Antibody variants against a Sulfurovum response regulator

The target is a two-component response regulator from Sulfurovum sp., possibly one domain of it (residues written without a prefix): MSLKNFGAKTILIAEDDTFNMQLLQALLANISTFKTIPSYDGAEALEILNSSGTEIDMILLDIRMPIMTGEEFLKEIKGNTALSDIPVLVISVDQDNEAELREMGAVDFIQKPFDINDLEKKISAAFGESN

The starting antibody Fv (heavy chain H: and light chain L:, each numbered sequentially): VH: QVQLVESGGGLVKPGGSLRLSCAASGFTFSNAFMSWVRQAPGKGLEWVGRILIKAVNYTTDYAAPVKGRFTFSRDDSKNTLYLQMSSLKTEDTALYYCTTVFQSEENFGLVYLYWGQGTLVTVSS VL: DIQMTQSPSSLSASVGDRVTITCRASQSIYRNLNWYQQKPGKAPKFLIYAARTLYGGVPSRFRGSGSGTDFTLTISSLQPEDFATYYCQQDLYRTSTFGQGTKVEIK

Backbone model:
């Protein structure tokens, strides 16, 4: 299913690595018409959500971020009723505890290195589940 | 140890064509984003465009003044970036830098950014 | 395209001075702003990425700040090796643009 069918959704990307940020933005630009909002640590991501959260349709969250960890961020947004409905896809490495992160409210996981087909499938499913 | 060596610059007449190369070493080329940046004599830096990696089908993006006239390509087996220029204009006269950005394989979260020394293209009648 | 406007175009300063260079984007670029230093006859050197993060090996007298549309590069105590031209660059989306440059000259 093409992500272009979902239209101009807005994706918050919380990722401290500028290379991975640009790669994710390029992947999404290739397969969708989504707008992406970058953030480089959990505190910055939370500031964006507190000011513009009603305009964010999905969060791509790197669990390993400086200042505020992805686990701390995930707990913060899922404990906030204004933000808890936003689907969160966690960007993970092999050693992440996916079961624990699902308990915290993550809807799915994107492994590095990024696979364009896997990303398309998981984002499509996350939007279908949120509706 | 990271090296970027541009070549292929020279004198060419307006309307002509020229192919620049950038030979890379000291890093995993196939994992790096590659760009061209130019600088006209006595002027500032101007972004020309970029070519990404295989994971995004080598997506290219070009600055408006060169779109349709310049084509980026890369050969990951030869660690080489190419710039094919056509329909050259006098305003394309510049020193052309090859640049790269890549993630450290050993120090997760570190990003490296390097520039070559440039190759001069002169477009003149 | 996103336009980047640097100010001032040039300035004269003495060793030890505090120098501030500004960069304004025509629309929000969040923190997607880089700073570069270029000396005559040399390739540019990367100073700061993501508006505020110092690139490895860059002296701590350099500081970047800002987000959105307004950004600054500050050199807290100018050194002889800091006389150069400085460029900002936005890299938010598919294309990128540089500011026109700020030349920092010895007074």
């Amino acid at each position: 299913m093409s992500l272009k069918n979902f239209g101009a959704k807005t994706i918050l990307i919380a990722e401290d690595d500028t290379f991975n940020m640009q790669l994710l933005q390029a992947l999404l630009a290739n397969i969708s018409t989504f707008k992406t909002i970058p953030s480089y640590d959990g505190a910055e991501a939370l500031e964006i959500l507190n000011s513009s959260g009603t305009e964010i349709d999905m969060i791509l969250l790197d669990i390993r971020m400086p200042i505020m960890t992805g686990e701390e961020f995930l707990k913060e947004i899922k404990g906030n009723t204004a933000l808890s409905d936003i689907p969160v896809l966690v960007i993970s490495v092999d050693q992440d505890n996916e079961a624990e992160l699902r308990e915290m409210g993550a809807v799915d996981f994107i492994q590095k290195p990024f696979d364009i087909n896997d990303l398309e499938k998981k984002i499509s499913a996350a939007f279908g589940e949120s509706n | 140890q990271v090296q970027l060596v541009e070549s292929g610059g020279g004198l060419v007449k307006p309307g002509g064509s020229l192919r620049l190369s950038c030979a890379a070493s000291g890093f995993t080329f196939s994992n790096a984003f590659m760009s061209w940046v130019r600088q006209a004599p006595g002027k500032g830096l101007e972004w020309v465009g970029r070519i990404l990696i295989k994971a995004v089908n080598y997506t290219t993006d070009y600055a408006a003044p060169v779109k349709g006239r310049f084509t980026f390509s890369r050969d990951d087996s030869k660690n080489t970036l190419y710039l094919q220029m056509s329909s050259l204009k006098t305003e394309d006269t510049a020193l052309y830098y090859c640049t790269t950005v890549f993630q450290s394989e050993e120090n997760f979260g570190l990003v490296y950014l390097y520039w070559g020394q440039g190759t001069l293209v002169t477009v003149s009648s | 395209d996103i336009q980047m406007t640097q100010s001032p175009s040039s300035l004269s300063a003495s060793v030890g001075d505090r120098v501030t260079i500004t960069c304004r984007a025509s629309q929000s670029i969040y923190r997607n702003l880089n700073w570069y230093q270029q000396k005559p006859g040399k390739a540019p050197k990367f100073l700061i990425y993501a508006a505020r993060t110092l690139y490895g090996g860059v002296p701590s007298r350099f500081r970047g700040s800002g987000s959105g549309t307004d950004f600054t590069l500050t050199i807290s105590s100018l050194q002889p090796e800091d006389f150069a031209t400085y460029y900002c660059q936005q890299d938010l989306y598919r294309t990128s643009t540089f500011g026109q440059g700020t030349k920092v000259e010895i007074k």

Every structure here is computed, and the effect of each replacement is inferred from a predicted interface rather than measured.

1. What does H:A55P/H:V111T do to the starting design? H:A55 grazes L27, F114 and I116, while H:V111, in CDR-H3, brushes D17, T18 and F19. Result: Predicted affinity is about unchanged, and the start remains the incumbent. Threonine resembles valine in shape but carries a hydroxyl, and it hydrogen-bonds to D17 and the F19 backbone. H:T59 loses its bond to N30, which may offset that gain.

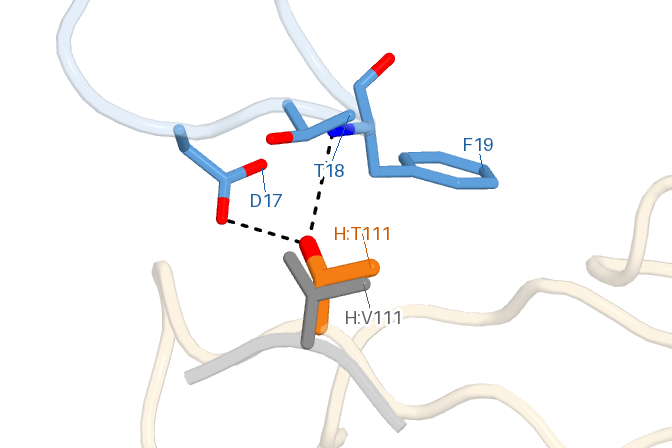
H:V111T beside D17, T18 and F19, with the old side chain gray, the new one orange and target residues blue. The close-ups each come from a single predicted structure, whose polar contacts are dashed; a bond that most other predictions lack is treated as absent in the text.

2. How does H:V111T/L:R94F fare? H:V111 again lies lightly against D17, T18 and F19, and L:R94 just reaches A29. Result: Predicted affinity rises, making this candidate the incumbent. H:T111 bonds to D17, L:F94 rests on A29, and H:N57 gains a bond to N30. A ring plausibly suits alanine's methyl group better than a charge does, though neither replacement is tested alone.

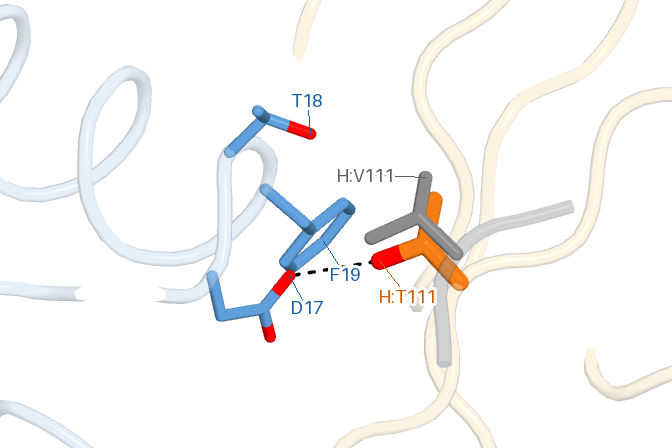
H:V111T with D17, T18 and F19.

3. What follows from H:F33M/H:F102M/H:T111H? H:F33 lies against F19 and L23, H:F102 skims F19, and H:T111 bonds to D17. Result: The candidate is a far poorer predicted binder and is dropped. H:M33 keeps both contacts and adds Q22, but H:H111 trades the D17 bond for contact with T18, and the H:N57 bond to N30 disappears. The lost bonds may be responsible, as may removing two rings near F19.

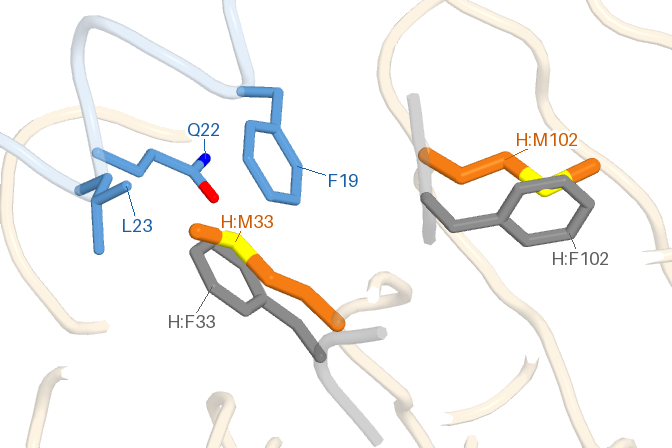
H:F33M and H:F102M with F19, Q22 and L23.

4. Where does H:L110K/L:L92D/L:Y93F lead? H:L110 has no consistent contact, L:L92 grazes P38, and L:Y93 leans on Q25. Result: The trio is predicted to strengthen binding and enters the incumbent. L:F93 spreads across Q22, Q25 and A26, L:D92 brushes Q22, and H:K110 makes no lasting contact. L:Y49 settles onto T18, while L:N32 loses packing with Y40 and L:F94 with A29. Broader coverage of the helix may help, but the credit cannot be divided.

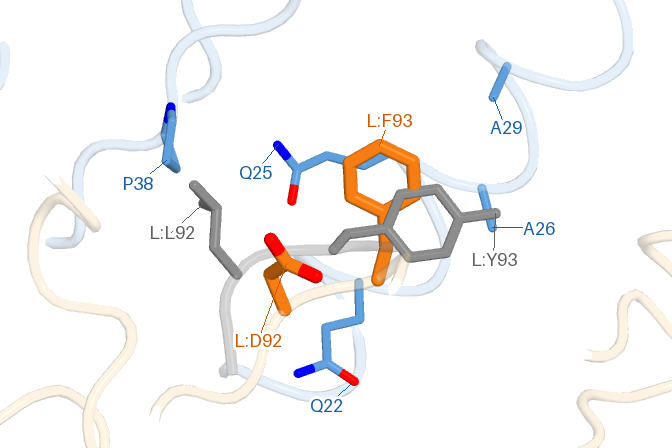
L:Y93F and L:L92D with Q22, Q25, A26, A29 and P38.

5. What is the effect of H:Q103R/L:R31N/L:F93S? H:Q103 hydrogen-bonds to D17 and N20 and touches F19. L:R31 lies on Y40 and forms salt bridges with D41 and E44, and L:F93 covers Q22, Q25 and A26. Result: Predicted affinity falls sharply, so the incumbent stays. H:R103 pairs with D17 but brings its positive charge close to K112. L:N31 offers only a hydrogen bond to E44, and L:S93 reaches only Q25. Repulsion, lost salt bridges and reduced coverage could all contribute.

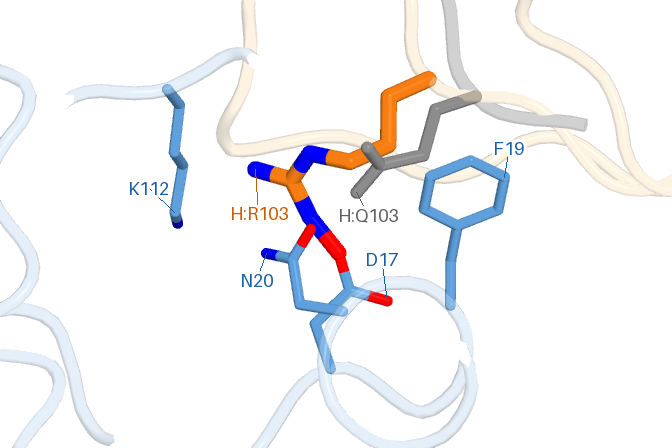
H:Q103R with D17, F19, N20 and K112.

6. How does H:L52G/L:Y30F compare? H:L52 makes glancing contact with A26, and L:Y30 sits against I37 and P38. Result: This pair is far inferior by the score and is discarded. The contacts do not explain why: L:F30 keeps both partners, H:G52 gives up little, and L:F94 regains A29. Glycine may loosen CDR-H2, or the tyrosine hydroxyl may matter.

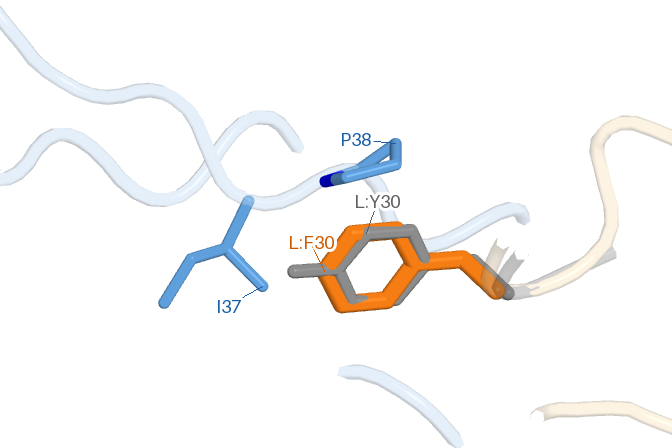
L:Y30F with I37 and P38.

7. What happens with H:F108Y/H:Y112V/H:L113V, all in CDR-H3? H:F108 only brushes V93, and the other two have no regular target contact. Result: The candidate is a better predicted binder and becomes the incumbent. None of the new side chains holds the target, and L:Y49 loses its packing with T18. However, H:T111 adds a bond from its backbone to D17 and another to the F19 backbone. The effect is probably indirect, through the loop's shape.

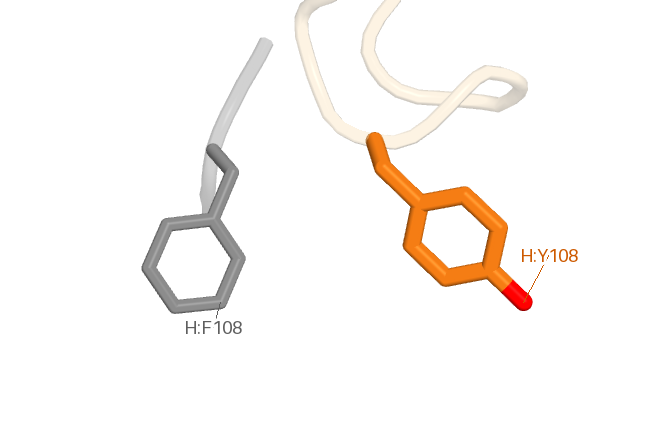
H:F108Y, with the old binder laid onto the new pose and no target residue near enough to draw.

8. What comes of H:N57Y/H:Q103R/L:Y30L? H:N57 skims N30, H:Q103 bonds to D17 and N20, and L:Y30 contacts I37 and P38. Result: These replacements are predicted to diminish binding greatly, and none is kept. H:Y57 gains N30 and I116, but L:L30 lets go of I37. H:R103 again pairs with D17 while crowding the like charge of K112, a recurrence that casts suspicion on arginine without isolating it.

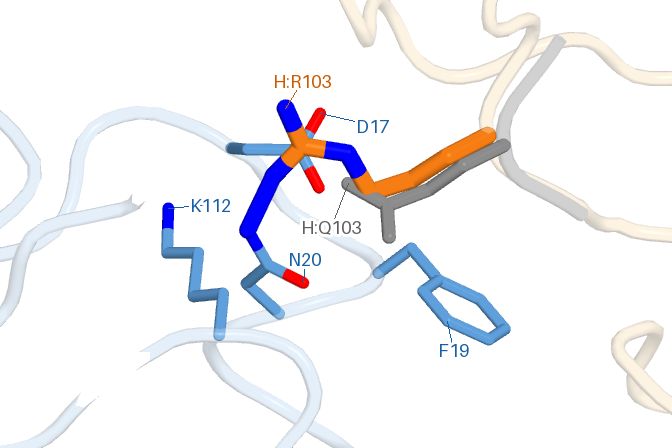
H:Q103R with D17, F19, N20 and K112.

9. What does H:I53W/H:V56T do in CDR-H2? H:I53 rests on L23, and H:V56 on A26 and L27. Result: Predicted affinity falls steeply, leaving the incumbent in place. H:W53 still meets L23, but H:T56 only grazes L27 and N30. The pose shifts, costing H:Q103 its D17 bond and L:Y30 its contact with I37. Tryptophan may be too bulky, and threonine too polar for this greasy patch.

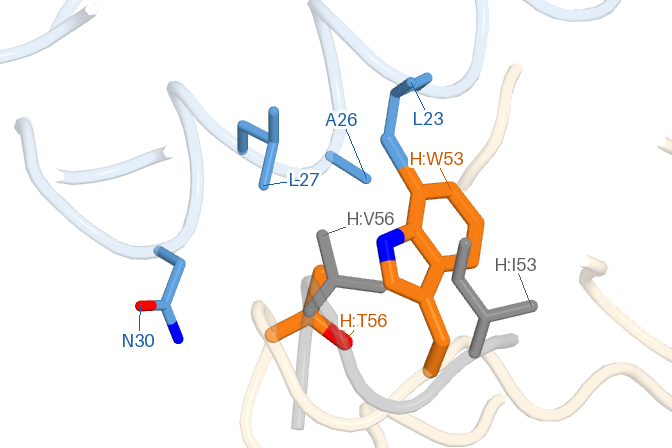
H:V56T and H:I53W with L23, A26, L27 and N30.

10. How does H:I53S/H:Q103L/L:F93Y perform? H:I53 contacts L23, H:Q103 bonds to D17 and N20, and L:F93 spans Q22, Q25 and A26. Result: The score is essentially level, and the incumbent is retained. H:S53 leaves the target, H:L103 lies against F19 and N20 without hydrogen bonds, and L:Y93 covers the same three residues. New contacts may compensate: H:F33 meets Q22, H:V101 meets F19, and the H:V56 backbone bonds to N30.

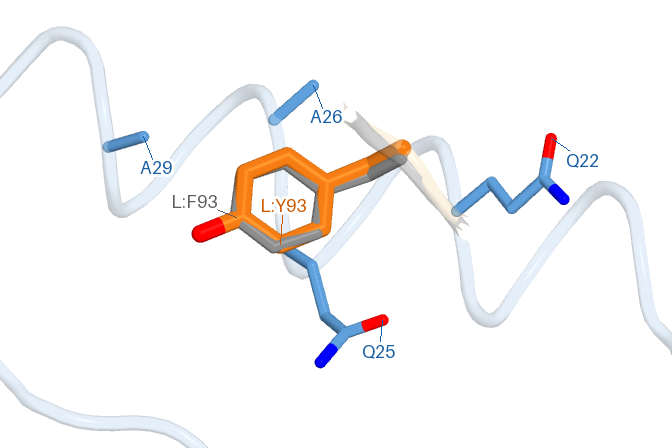
L:F93Y with Q22, Q25, A26 and A29.

11. What about H:F33I/H:V56S/L:A50M? H:F33 covers F19 and L23, H:V56 covers A26 and L27, and L:A50 abuts Y40. Result: The candidate is predicted to weaken binding severely and is set aside. H:I33 loses L23, H:S56 loses A26, and H:Q103 loses its N20 bond, while L:M50 stays on Y40. Thinner hydrophobic cover is a likely cause, even though H:L52 picks up A26 and L:F93 picks up A29.

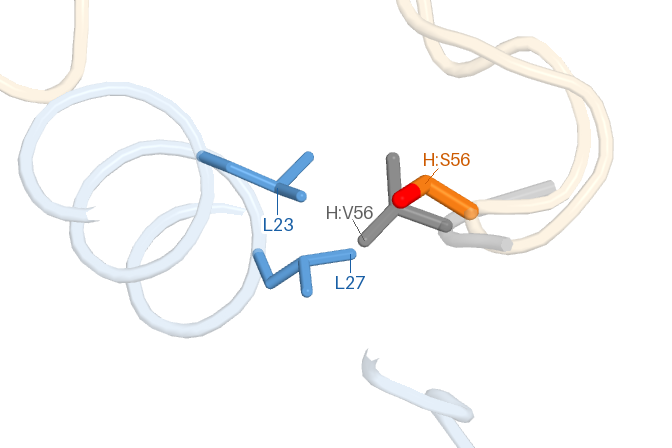
H:V56S with L23 and L27, the old binder laid onto the new pose.

12. What changes with H:Q103H/H:T111L/L:R31K? H:Q103 bonds to D17 and N20, H:T111 to D17 and the F19 backbone, and L:R31 pairs with D41 and E44. Result: This is a poorer predicted binder than the incumbent, which stands. H:H103 keeps only the D17 bond, H:L111 merely brushes T18 and F19, and L:K31 pairs with E44 alone. Leucine has no hydroxyl and lysine lacks arginine's broad charged tip, so the thinner polar network probably accounts for the decline.

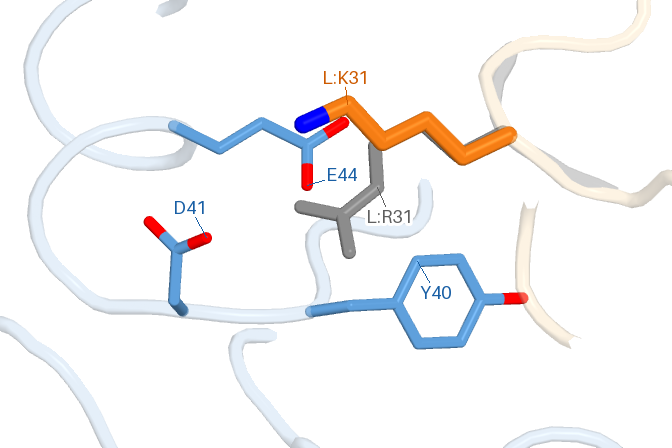
L:R31K with Y40, D41 and E44.

13. How does H:N57S/L:R31W/L:N32G turn out? H:N57 grazes N30, L:R31 lies on Y40 while pairing with D41 and E44, and L:N32 bonds to Y40. Result: Predicted affinity falls, and the candidate is passed over. H:S57 still grazes N30. L:W31 keeps Y40 but cannot form salt bridges, and L:G32 loses the hydrogen bond. L:Y30 also slips off P38, and L:F93 off Q22, suggesting a looser light-chain grip.

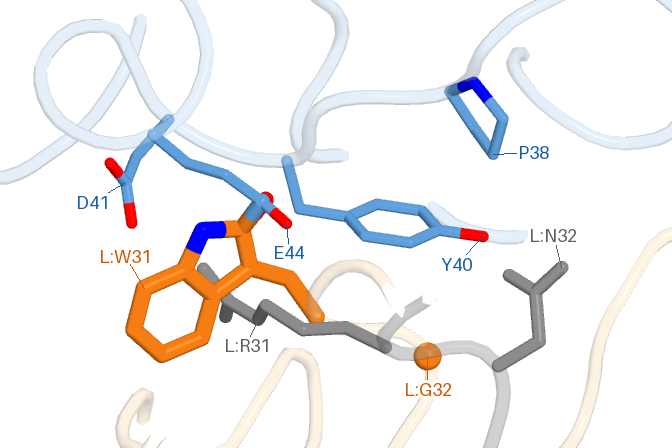
L:R31W and L:N32G with P38, Y40, D41 and E44.

14. What does H:L52M/H:Q103I/L:Y49L bring? H:L52 skims A26, H:Q103 bonds to D17 and N20, and the framework residue L:Y49 brushes D16 and T18. Result: Predicted affinity holds about steady, so the incumbent is unchanged. H:I103 keeps only F19, and L:F93 loses A26. Meanwhile H:M52 settles on A26, L:L49 settles on T18, and H:T111 gains a bond to T18. These gains may balance the losses.

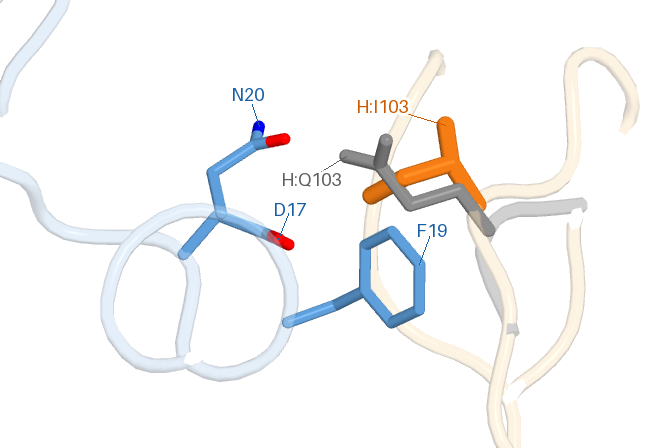
H:Q103I with D17, F19 and N20.

The best design is candidate 7, a far better predicted binder than the start, with a confidently modelled interface. It carries H:F108Y/H:L110K/H:V111T/H:Y112V/H:L113V/L:L92D/L:Y93F/L:R94F: VH: QVQLVESGGGLVKPGGSLRLSCAASGFTFSNAFMSWVRQAPGKGLEWVGRILIKAVNYTTDYAAPVKGRFTFSRDDSKNTLYLQMSSLKTEDTALYYCTTVFQSEENYGKTVVYWGQGTLVTVSS VL: DIQMTQSPSSLSASVGDRVTITCRASQSIYRNLNWYQQKPGKAPKFLIYAARTLYGGVPSRFRGSGSGTDFTLTISSLQPEDFATYYCQQDDFFTSTFGQGTKVEIK

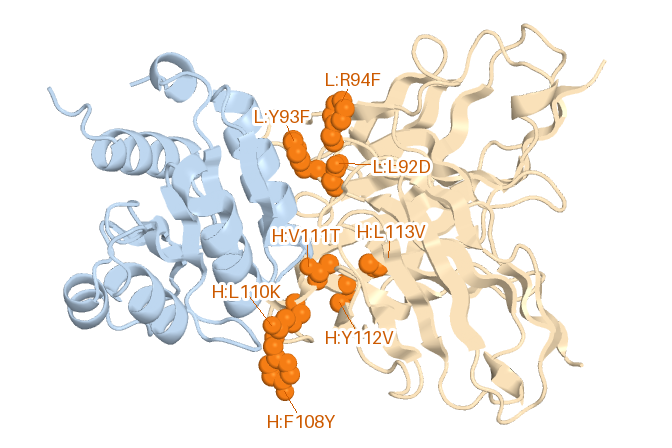
The final complex, target pale blue and binder pale orange, with side chains that differ from the start as orange spheres.

Although every replacement was tested in company, the predictions favor hydrophobic cover on the helix from F19 to L27, flanked by polar anchors. The cover comes from an aromatic H:F33 on F19 and L23, a compact nonpolar H:V56 on A26 and L27, and a phenylalanine or tyrosine at L:93 across Q22, Q25 and A26. H:I53 adds contact with L23 but appears dispensable, and L:D91 hydrogen-bonds to Q22.

On one flank, the predictions favor the small hydroxyl side chain of H:T111 at D17 and the F19 backbone, with H:K110 pairing with D16 in the final model. H:103 accepts glutamine or, alongside other changes, leucine or isoleucine. On the other flank, they favor L:R31 bridging D41 and E44, L:N32 bonding to Y40, and L:Y30 against I37 and P38.

They disfavor combinations that put arginine at H:103 near K112, bulk at H:53 or H:111, polar side chains at H:56, or glycine at H:52 or L:32, as well as those that replace H:F33, L:Y30 or L:R31.